Fitting a nanobody to a FeoA family protein

A surface that mixes greasy and charged side chains poses a chemical problem for a binder. Covering the greasy ones is favorable, but covering a charge strips away its water, and something has to compensate. The target here, a FeoA family protein from Spirochaetaceae, offers such a surface, with valine, leucine and tryptophan on its strands alongside glutamate and a loop arginine. Everything said here about structures and binding comes from computational prediction, not measurement.

The target sequence: MCTLDRLSAGCRGVIDSLQGGNGFISRVSAIGFTPDTVVTMVSRRGRGPVLVWLRDSEVALGRGEAAKITVREVL

The starting nanobody, 120 residues long: QVQLVESGGGLVQAGGSLRLSCAASGSTLNIYIMGWYRQAPGKQREVVATSNYDGVTPYADSVKGRFTISRDNDKNTVDLQMNNLKPEDTADYYCRARQFVSDYDLDSYWGQGTQVTVSS

A model of the two together, with the target as the first chain:
């Protein structure tokens, strides 16, 4: 278990849970960040946003936003 | 700042192959996350494949096993090898470069596109 922002580039995770306020949860769920969805870390640098692959889409998330999404790493 | 020019599109029969190339100028590719996108008539543009600087290359499910993205930092190009082409692969294909520019932003640069037509 780790947060999405800590997933290494090229690694995949399965979304376990979302933390935060109802507005945040509603917004990211509409994009496709929902439990049991597979996400792949495409790229991250420094303290800036992360770029992830999810549901045949490429999505940029703020580092703080990604930290509110818990994933189970897939080996 | 980076300029992208796609080439290699054309007309091909179903089951055939094409290799698209995206040539970059004005900057080196090694600082960009590169991608190939496509847009069929009347449809929204969709990502086909991405290549980051560490070799991470996700593909859309519809092209997995048939398409391969690769980059050549010496030639400053990113290519898309397309095998076993199907009529539903018919689209304008676009190269995209993305770069982290701040804690909040990615810049995005597009090529002008190359047309692929797959006849049945």
């Amino acid at each position: 278990m780790c947060t999405l922002d800590r997933l290494s580039a090229g690694c995949r995770g399965v979304i376990d849970s979302l933390q935060g306020g109802n507005g945040f949860i509603s917004r990211v769920s509409a994009i496709g960040f929902t439990p049991d969805t597979v996400v792949t870390m495409v790229s991250r640098r420094g303290r800036g946003p992360v770029l992830v692959w999810l549901r045949d889409s490429e999505v940029a998330l703020g580092r703080g936003e990604a930290a509110k999404i818990t994933v189970r790493e897939v080996l | 700042q980076v300029q992208l020019v796609e080439s290699g599109g054309g007309l091909v029969q179903a089951g055939g192959s094409l290799r698209l190339s995206c040539a970059a100028s004005g900057s080196t590719l090694n600082i960009y996350i590169m991608g190939w996108y496509r847009q069929a008539p009347g449809k929204q543009r969709e990502v086909v494949a991405t290549s980051n600087y560490d070799g991470v290359t996700p593909y859309a499910d519809s092209v997995k096993g048939r398409f391969t993205i690769s980059r050549d930092n010496d030639k400053n190009t990113v290519d898309l090898q397309m095998n076993n082409l199907k009529p539903e692969d018919t689209a304008d294909y676009y190269c995209r470069a993305r770069q982290f520019v701040s804690d909040y932003d990615l810049d995005s640069y597009w090529g002008q596109g190359t047309q692929v037509t797959v006849s049945s």

Residues are numbered sequentially along each chain, without an antibody numbering scheme. The binder approaches with its three CDR loops and part of its framework, including Y37, which hydrogen bonds to the target's E58. Each mutant is built from the best design so far and compared with it, and every replacement is in the binder.

The first mutant changes R to F at position 98, in CDR3, where the arginine forms a salt bridge with the target's E58. Predicted affinity increases. F98 lies against the target's L51 and E58, and the binder's F100 shifts onto L51 too. Covering that leucine seems to be worth more than the salt bridge, perhaps because Y37 and T50 still give the glutamate polar partners. This becomes the best design so far.

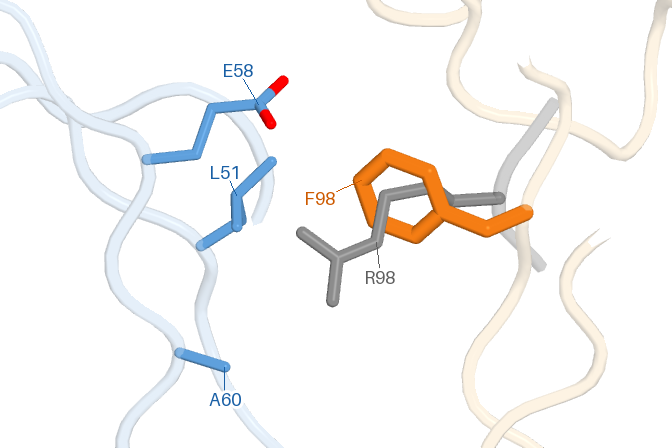
R to F at position 98 near the target's L51, E58 and A60, with the old side chain gray, the new one orange and target residues blue. Dashes in these pictures mark polar contacts in a single prediction; the text counts only contacts that most of the models share.

Next comes D to Q at position 54, a CDR2 aspartate that pairs with the target's R45. Predicted affinity decreases sharply, and the model cannot place the binder with confidence. Glutamine is longer and uncharged, so the likely cause is the loss of the ion pair. D54 stays.

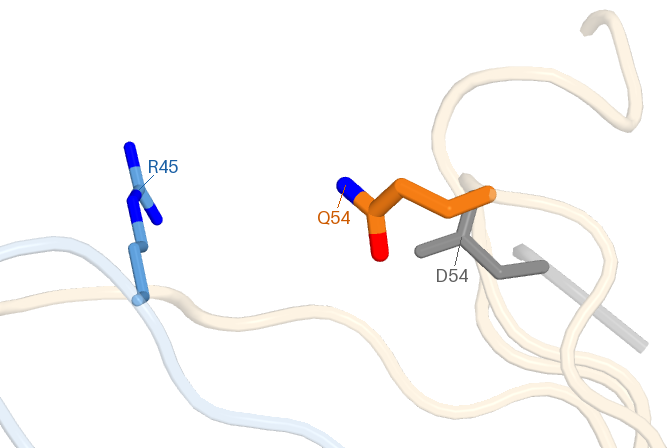
D to Q at position 54, beside the target's R45.

The third mutant combines V to L at position 56 with F to M at position 98. The CDR2 valine rests on the target's A9 and G10, and the phenylalanine on its L51 and E58. The result is a large decrease in predicted affinity, with no reliable docking. Leucine may crowd the target backbone, or flexible methionine may be a poor substitute for a flat ring; the two effects cannot be separated.

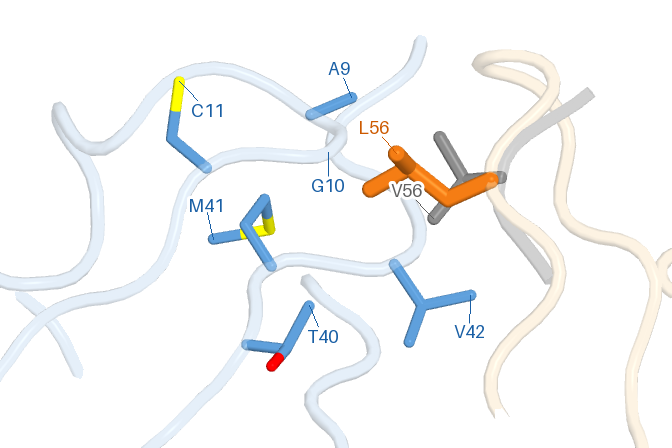
V to L at position 56, overlaid on the earlier pose near the target's A9, G10 and V42.

Another mutant puts T to R at position 50. This CDR2 threonine touches the target's W53 and hydrogen bonds to its E58. Predicted affinity decreases steeply, and no convincing complex emerges. Arginine could in principle pair with the glutamate, but a long, charged side chain probably cannot be accommodated beside the tryptophan.

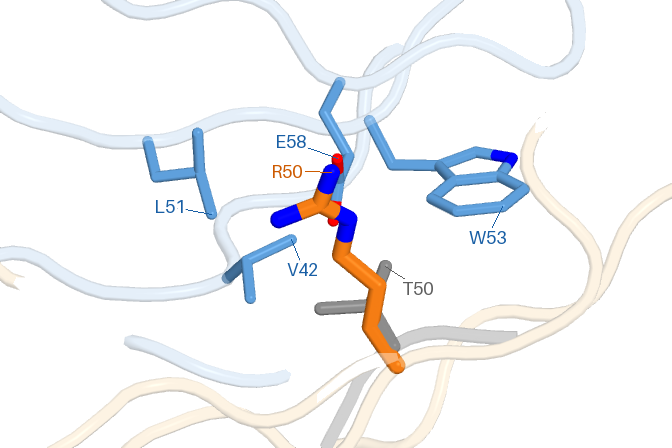
T to R at position 50, overlaid on the earlier pose among the target's V42, L51, W53 and E58.

Now I to N at position 33 joins F to Y at position 98. Both old residues, the former in CDR1, contact the target's L51, and F98 also meets E58. Here predicted affinity decreases. N33 only grazes the target's S43 and L51, while Y98 hydrogen bonds to E58 and the binder's Y37 loses its own bond to that glutamate. Thinner cover over L51 is a plausible cause, though neither replacement is tested alone.

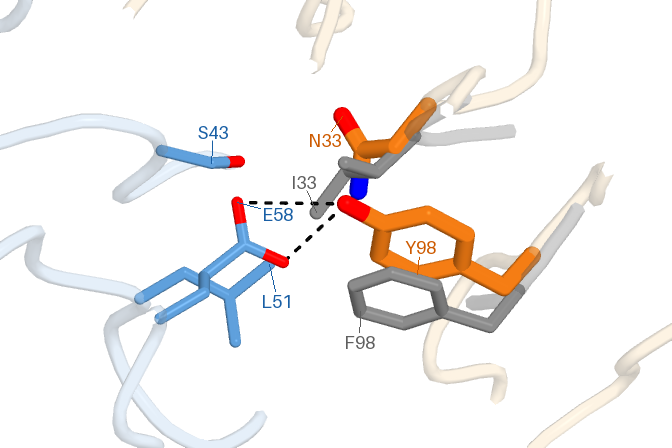
F to Y at position 98 and I to N at position 33, with the target's S43, L51 and E58.

The sixth mutant pairs N to L at position 52 with F to Y at position 98. N52, in CDR2, sits against the target's V42 and hydrogen bonds to its backbone, while F98 covers L51 and E58. A large decrease in predicted affinity follows, and the binding mode becomes uncertain. Y98 still allowed a complex in the previous mutant, so suspicion falls on leucine, whose side chain cannot make that hydrogen bond.

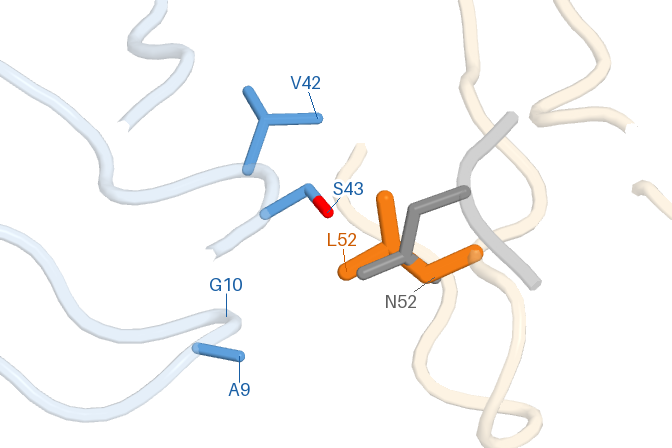
N to L at position 52, near the target's V42 and S43.

Then come N to Q at position 52 and F to Y at position 100. The asparagine holds the backbone of the target's V42, and the CDR3 phenylalanine lies on its P49, L51 and A60. Predicted affinity decreases greatly, leaving no trustworthy pose. Glutamine may be too long for the backbone bond, or the tyrosine hydroxyl may be unwelcome on a nonpolar patch. F98 remains the only replacement kept.

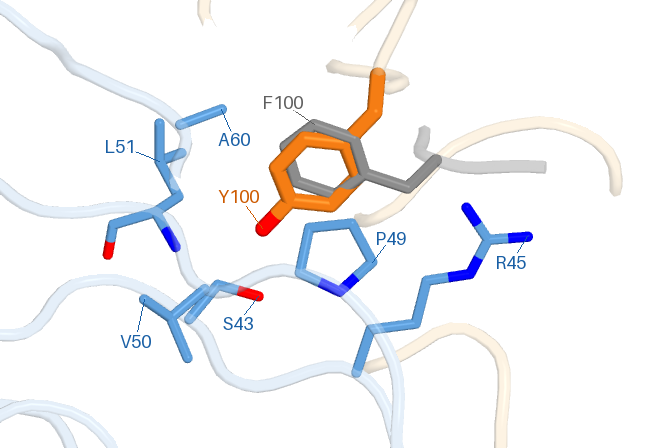
F to Y at position 100, with the target's P49, L51 and A60.

The eighth mutant makes T to I at position 50 and F to Y at position 98. T50 contacts the target's W53 and hydrogen bonds to E58, and F98 contacts L51 and E58. Together they increase predicted affinity. I50 touches W53 and E58 without a hydrogen bond, and Y98 supplies one to E58 while staying on L51. The pair seems to divide the work well, with more hydrocarbon beside the tryptophan and a hydroxyl still serving the glutamate. Both are carried forward.

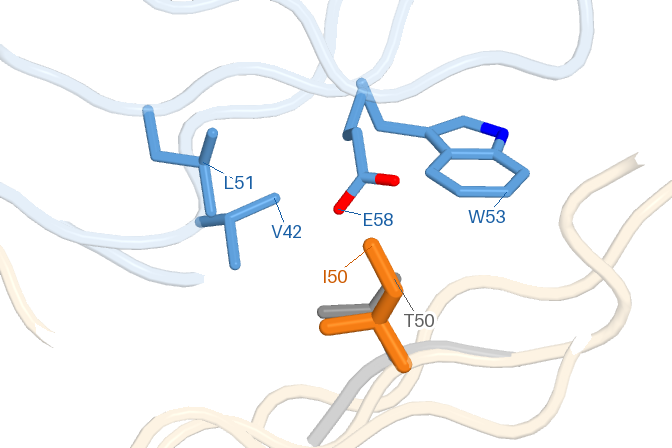
T to I at position 50, among the target's V42, L51, W53 and E58.

On this background, Y to R at position 98 replaces the ring that covers the target's L51 and bonds to its E58. Predicted affinity decreases by a wide margin. The original salt bridge returns, but neither position 98 nor the binder's F100 now lies on L51, and F100 also leaves the target's A60. As in the first mutant, an aromatic ring appears more useful here than a complementary charge.

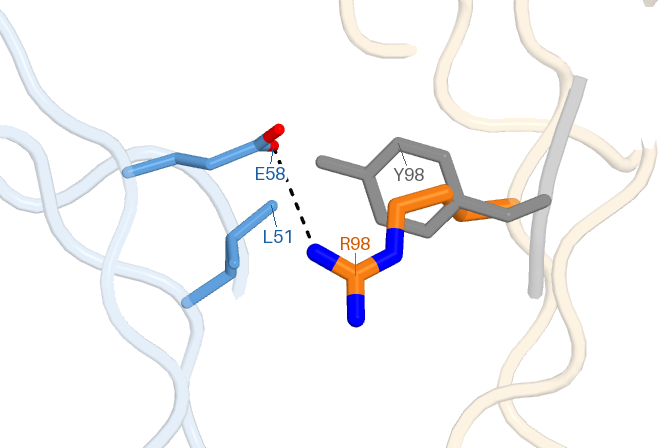
Y to R at position 98, beside the target's L51 and E58.

The tenth mutant carries N to W at position 30, I to Y at position 50, Y to Q at position 53 and Y to W at position 59. I50 sits on the target's W53 and E58, and Y53 hydrogen bonds to its S43 and leans on R45. N30 just brushes the target's R45, as Y59 does its W53 and D56. Predicted affinity decreases heavily, and the model finds no dependable arrangement. Bulk at position 50 would fit the arginine result, but any of these replacements could contribute.

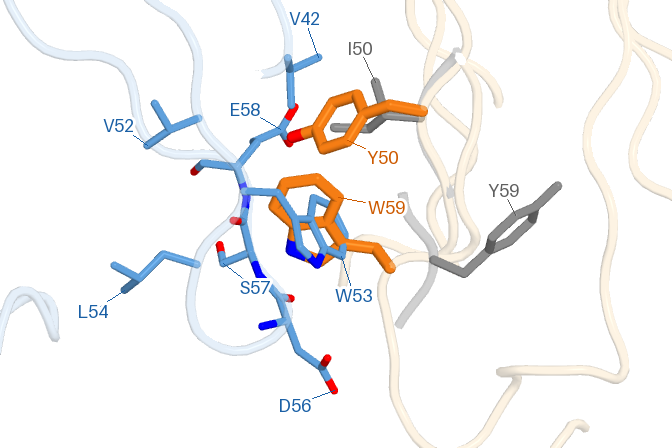
I to Y at position 50 and Y to W at position 59, overlaid on the earlier pose near the target's W53, D56 and E58.

Next are N to S at position 52 and D to E at position 103. N52 bonds to the backbone of the target's V42, and D103, in CDR3, skims its loop from R47 to P49. This brings an increase in predicted affinity. S52 keeps the backbone bond and the contact with V42, while E103 lightly touches the target's G48, P49, G62 and R63. Serine may fit more easily, but the contacts do not clearly explain the gain. This mutant is now the best design so far.

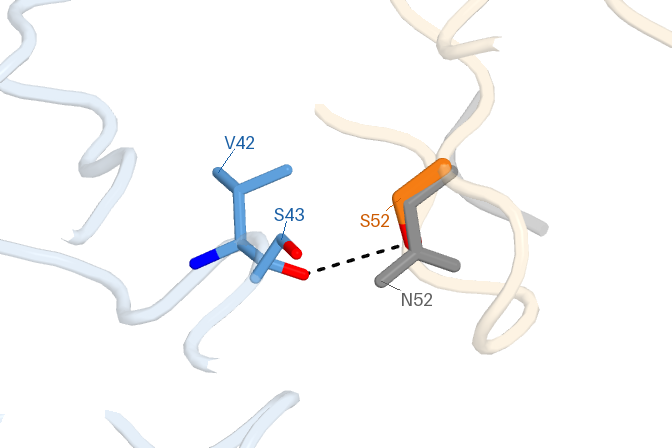
N to S at position 52, by the target's V42 and S43.

The twelfth mutant has Y to E at position 53 and Y to F at position 98. Y53 engages the target's S43 and R45, and Y98 its L51 and E58. Predicted affinity is essentially unchanged. E53 keeps the hydrogen bond to S43 and the contact with R45. F98 stays on L51 but cannot bond to E58, which instead forms a salt bridge with the binder's R96, a swap that may balance out. Neither replacement is kept.

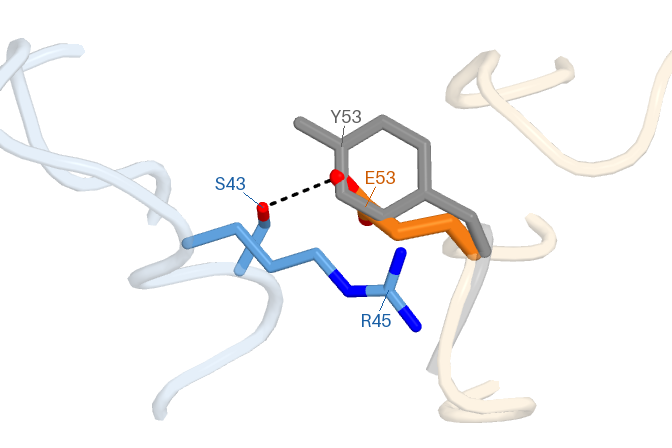
Y to E at position 53, with the target's S43 and R45.

Another mutant combines S to L at position 52, P to S at position 58, Y to F at position 59 and R to A at position 96. S52 bonds to the target's V42 backbone and P58 rests on its W53. Y59 lies at the fringe of the target's W53 and D56, and R96 at the fringe of E58. Predicted affinity decreases drastically, with no settled placement. Leucine at 52 again accompanies a lost pose, though the other replacements may share the blame.

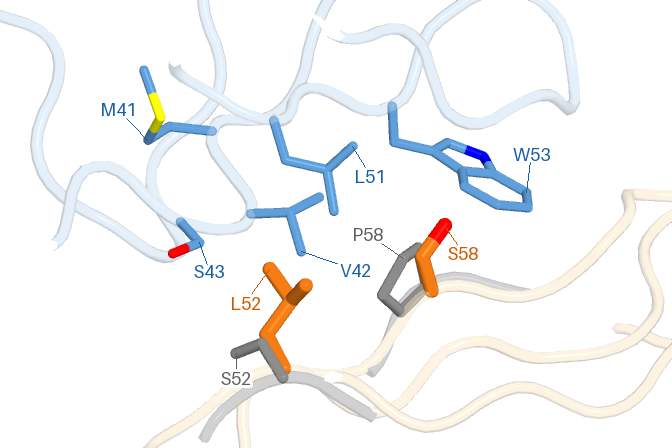
P to S at position 58 and S to L at position 52, overlaid on the earlier pose near the target's V42, L51 and W53.

Within CDR3, R to Y at position 96 is tried with E to W at position 103. R96 hardly reaches the target's E58, and E103 skims G48, P49, G62 and R63. The decrease in predicted affinity is large. W103 settles on the target's P49 and G62, but Y96 finds no stable contact, Y98 loses its bond to E58 and F100 comes off L51. The added rings may pull the loop away from more valuable contacts.

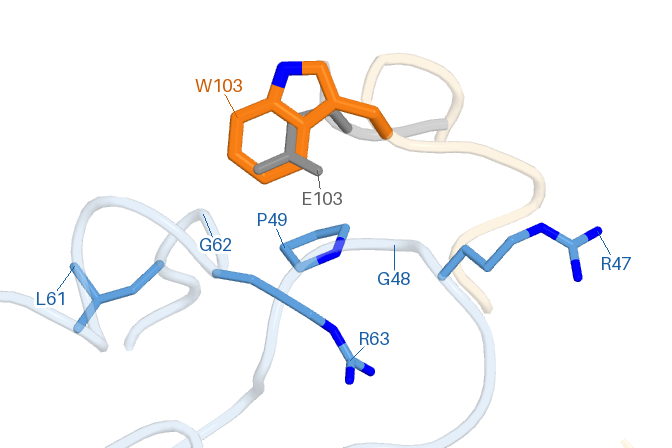
E to W at position 103, near the target's P49, G62 and R63.

The fifteenth mutant is F to N at position 100, where the ring spans the target's P49, L51 and A60. Predicted affinity decreases sharply. N100 touches the target's G48 and hydrogen bonds to the P49 backbone, and the binder's R96 pairs with E58 as Y98 lets go of it. These polar contacts apparently cannot make up for uncovering the hydrophobic patch, so F100 stays.

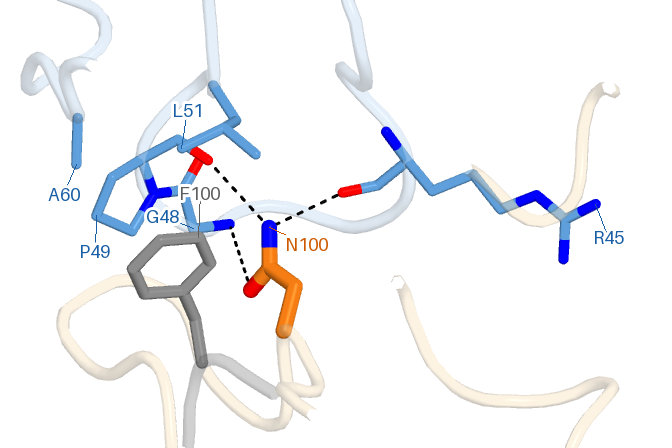
F to N at position 100, with the target's G48, P49, L51 and A60.

Then Y to M at position 53 accompanies Y to F at position 98, replacing the tyrosines that hydrogen bond to the target's S43 and E58, respectively. Predicted affinity holds about level. M53 leans on the target's R45 without bonding to S43, F98 stays on L51, and the binder's R96 again takes up E58. The S43 bond thus seems dispensable. The best design so far stands.

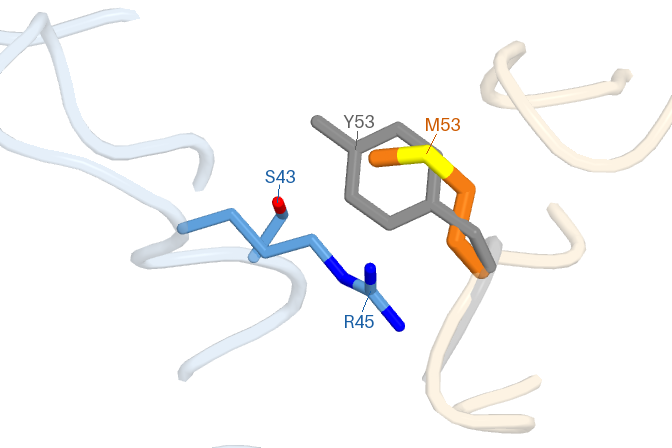
Y to M at position 53, beside the target's S43 and R45.

The seventeenth mutant makes I to L at position 50 and Y to T at position 59. I50 contacts the target's W53, while Y59 only brushes W53 and D56. There is little change in predicted affinity. L50 touches W53 and E58, and T59 remains peripheral. Either medium-sized aliphatic side chain seems to suit position 50, and the replacements are not kept.

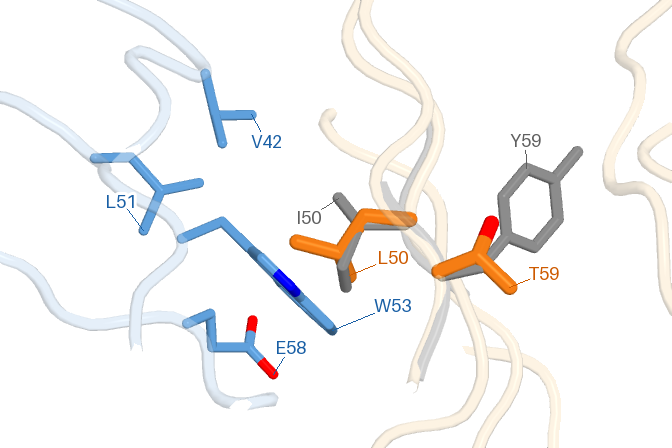
I to L at position 50 and Y to T at position 59, with the target's V42, L51, W53 and E58.

The next mutant combines Y to E at position 53, P to V at position 58, Y to F at position 98 and S to D at position 108. Y53 meets the target's S43 and R45, P58 its W53, and Y98 its L51 and E58, while S108 has no stable contact. Predicted affinity increases, and all four are kept. E53 and F98 behave as before, with the binder's R96 bridging to E58. V58 spreads across the target's T40, V42 and W53, and D108 stays clear. Since the E53 and F98 pair was neutral earlier, the broader contact of V58 is the likeliest source of the gain, though D108 may also play a part.

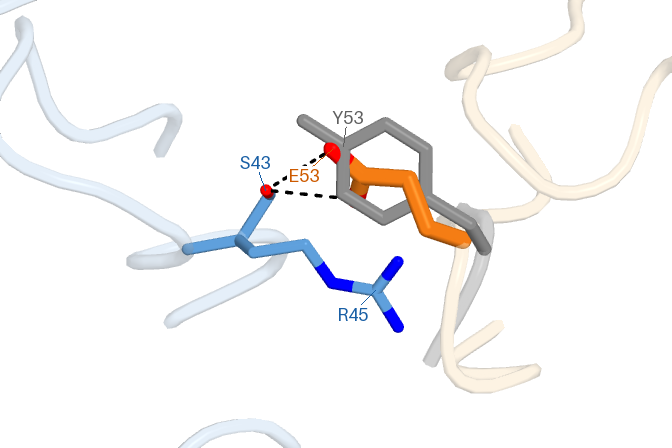
Y to E at position 53, near the target's S43 and R45.

That mutant is the best design overall, with a confidently modelled interface and a large increase in predicted affinity over the start. It differs from the starting nanobody by I50, S52, E53, V58, F98, E103 and D108.

Its sequence: QVQLVESGGGLVQAGGSLRLSCAASGSTLNIYIMGWYRQAPGKQREVVAISSEDGVTVYADSVKGRFTISRDNDKNTVDLQMNNLKPEDTADYYCRAFQFVSEYDLDDYWGQGTQVTVSS

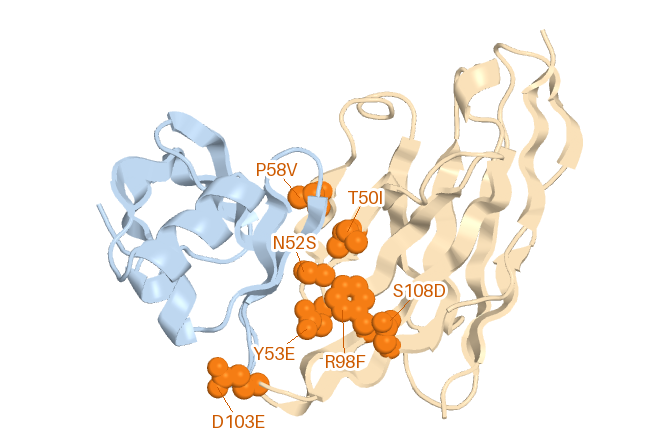
The final complex, with the target pale blue, the binder pale orange and side chains that differ from the start as orange spheres.

The predictions favor a binder that covers this target's hydrophobic residues while leaving its charges with partners. The target's L51, with P49 and A60, wants phenylalanine at binder position 100 and phenylalanine or tyrosine at 98, with I33 alongside. Around the target's W53 and V42, the favored designs carry isoleucine or leucine at 50 and valine at 58.

On the polar side, the predictions favor a small hydrogen-bonding residue at 52 for the target's V42 backbone and aspartate at 54 for its R45. The target's E58 can be served by the binder's Y37 with either Y98 or R96, and positions 53 and 59 appear fairly tolerant. They disfavor arginine at 50 or 98, asparagine at 100 and glutamine at 54. On evidence from combined replacements only, they also disfavor longer or nonpolar residues at 52 and added rings at 50, 96 and 103.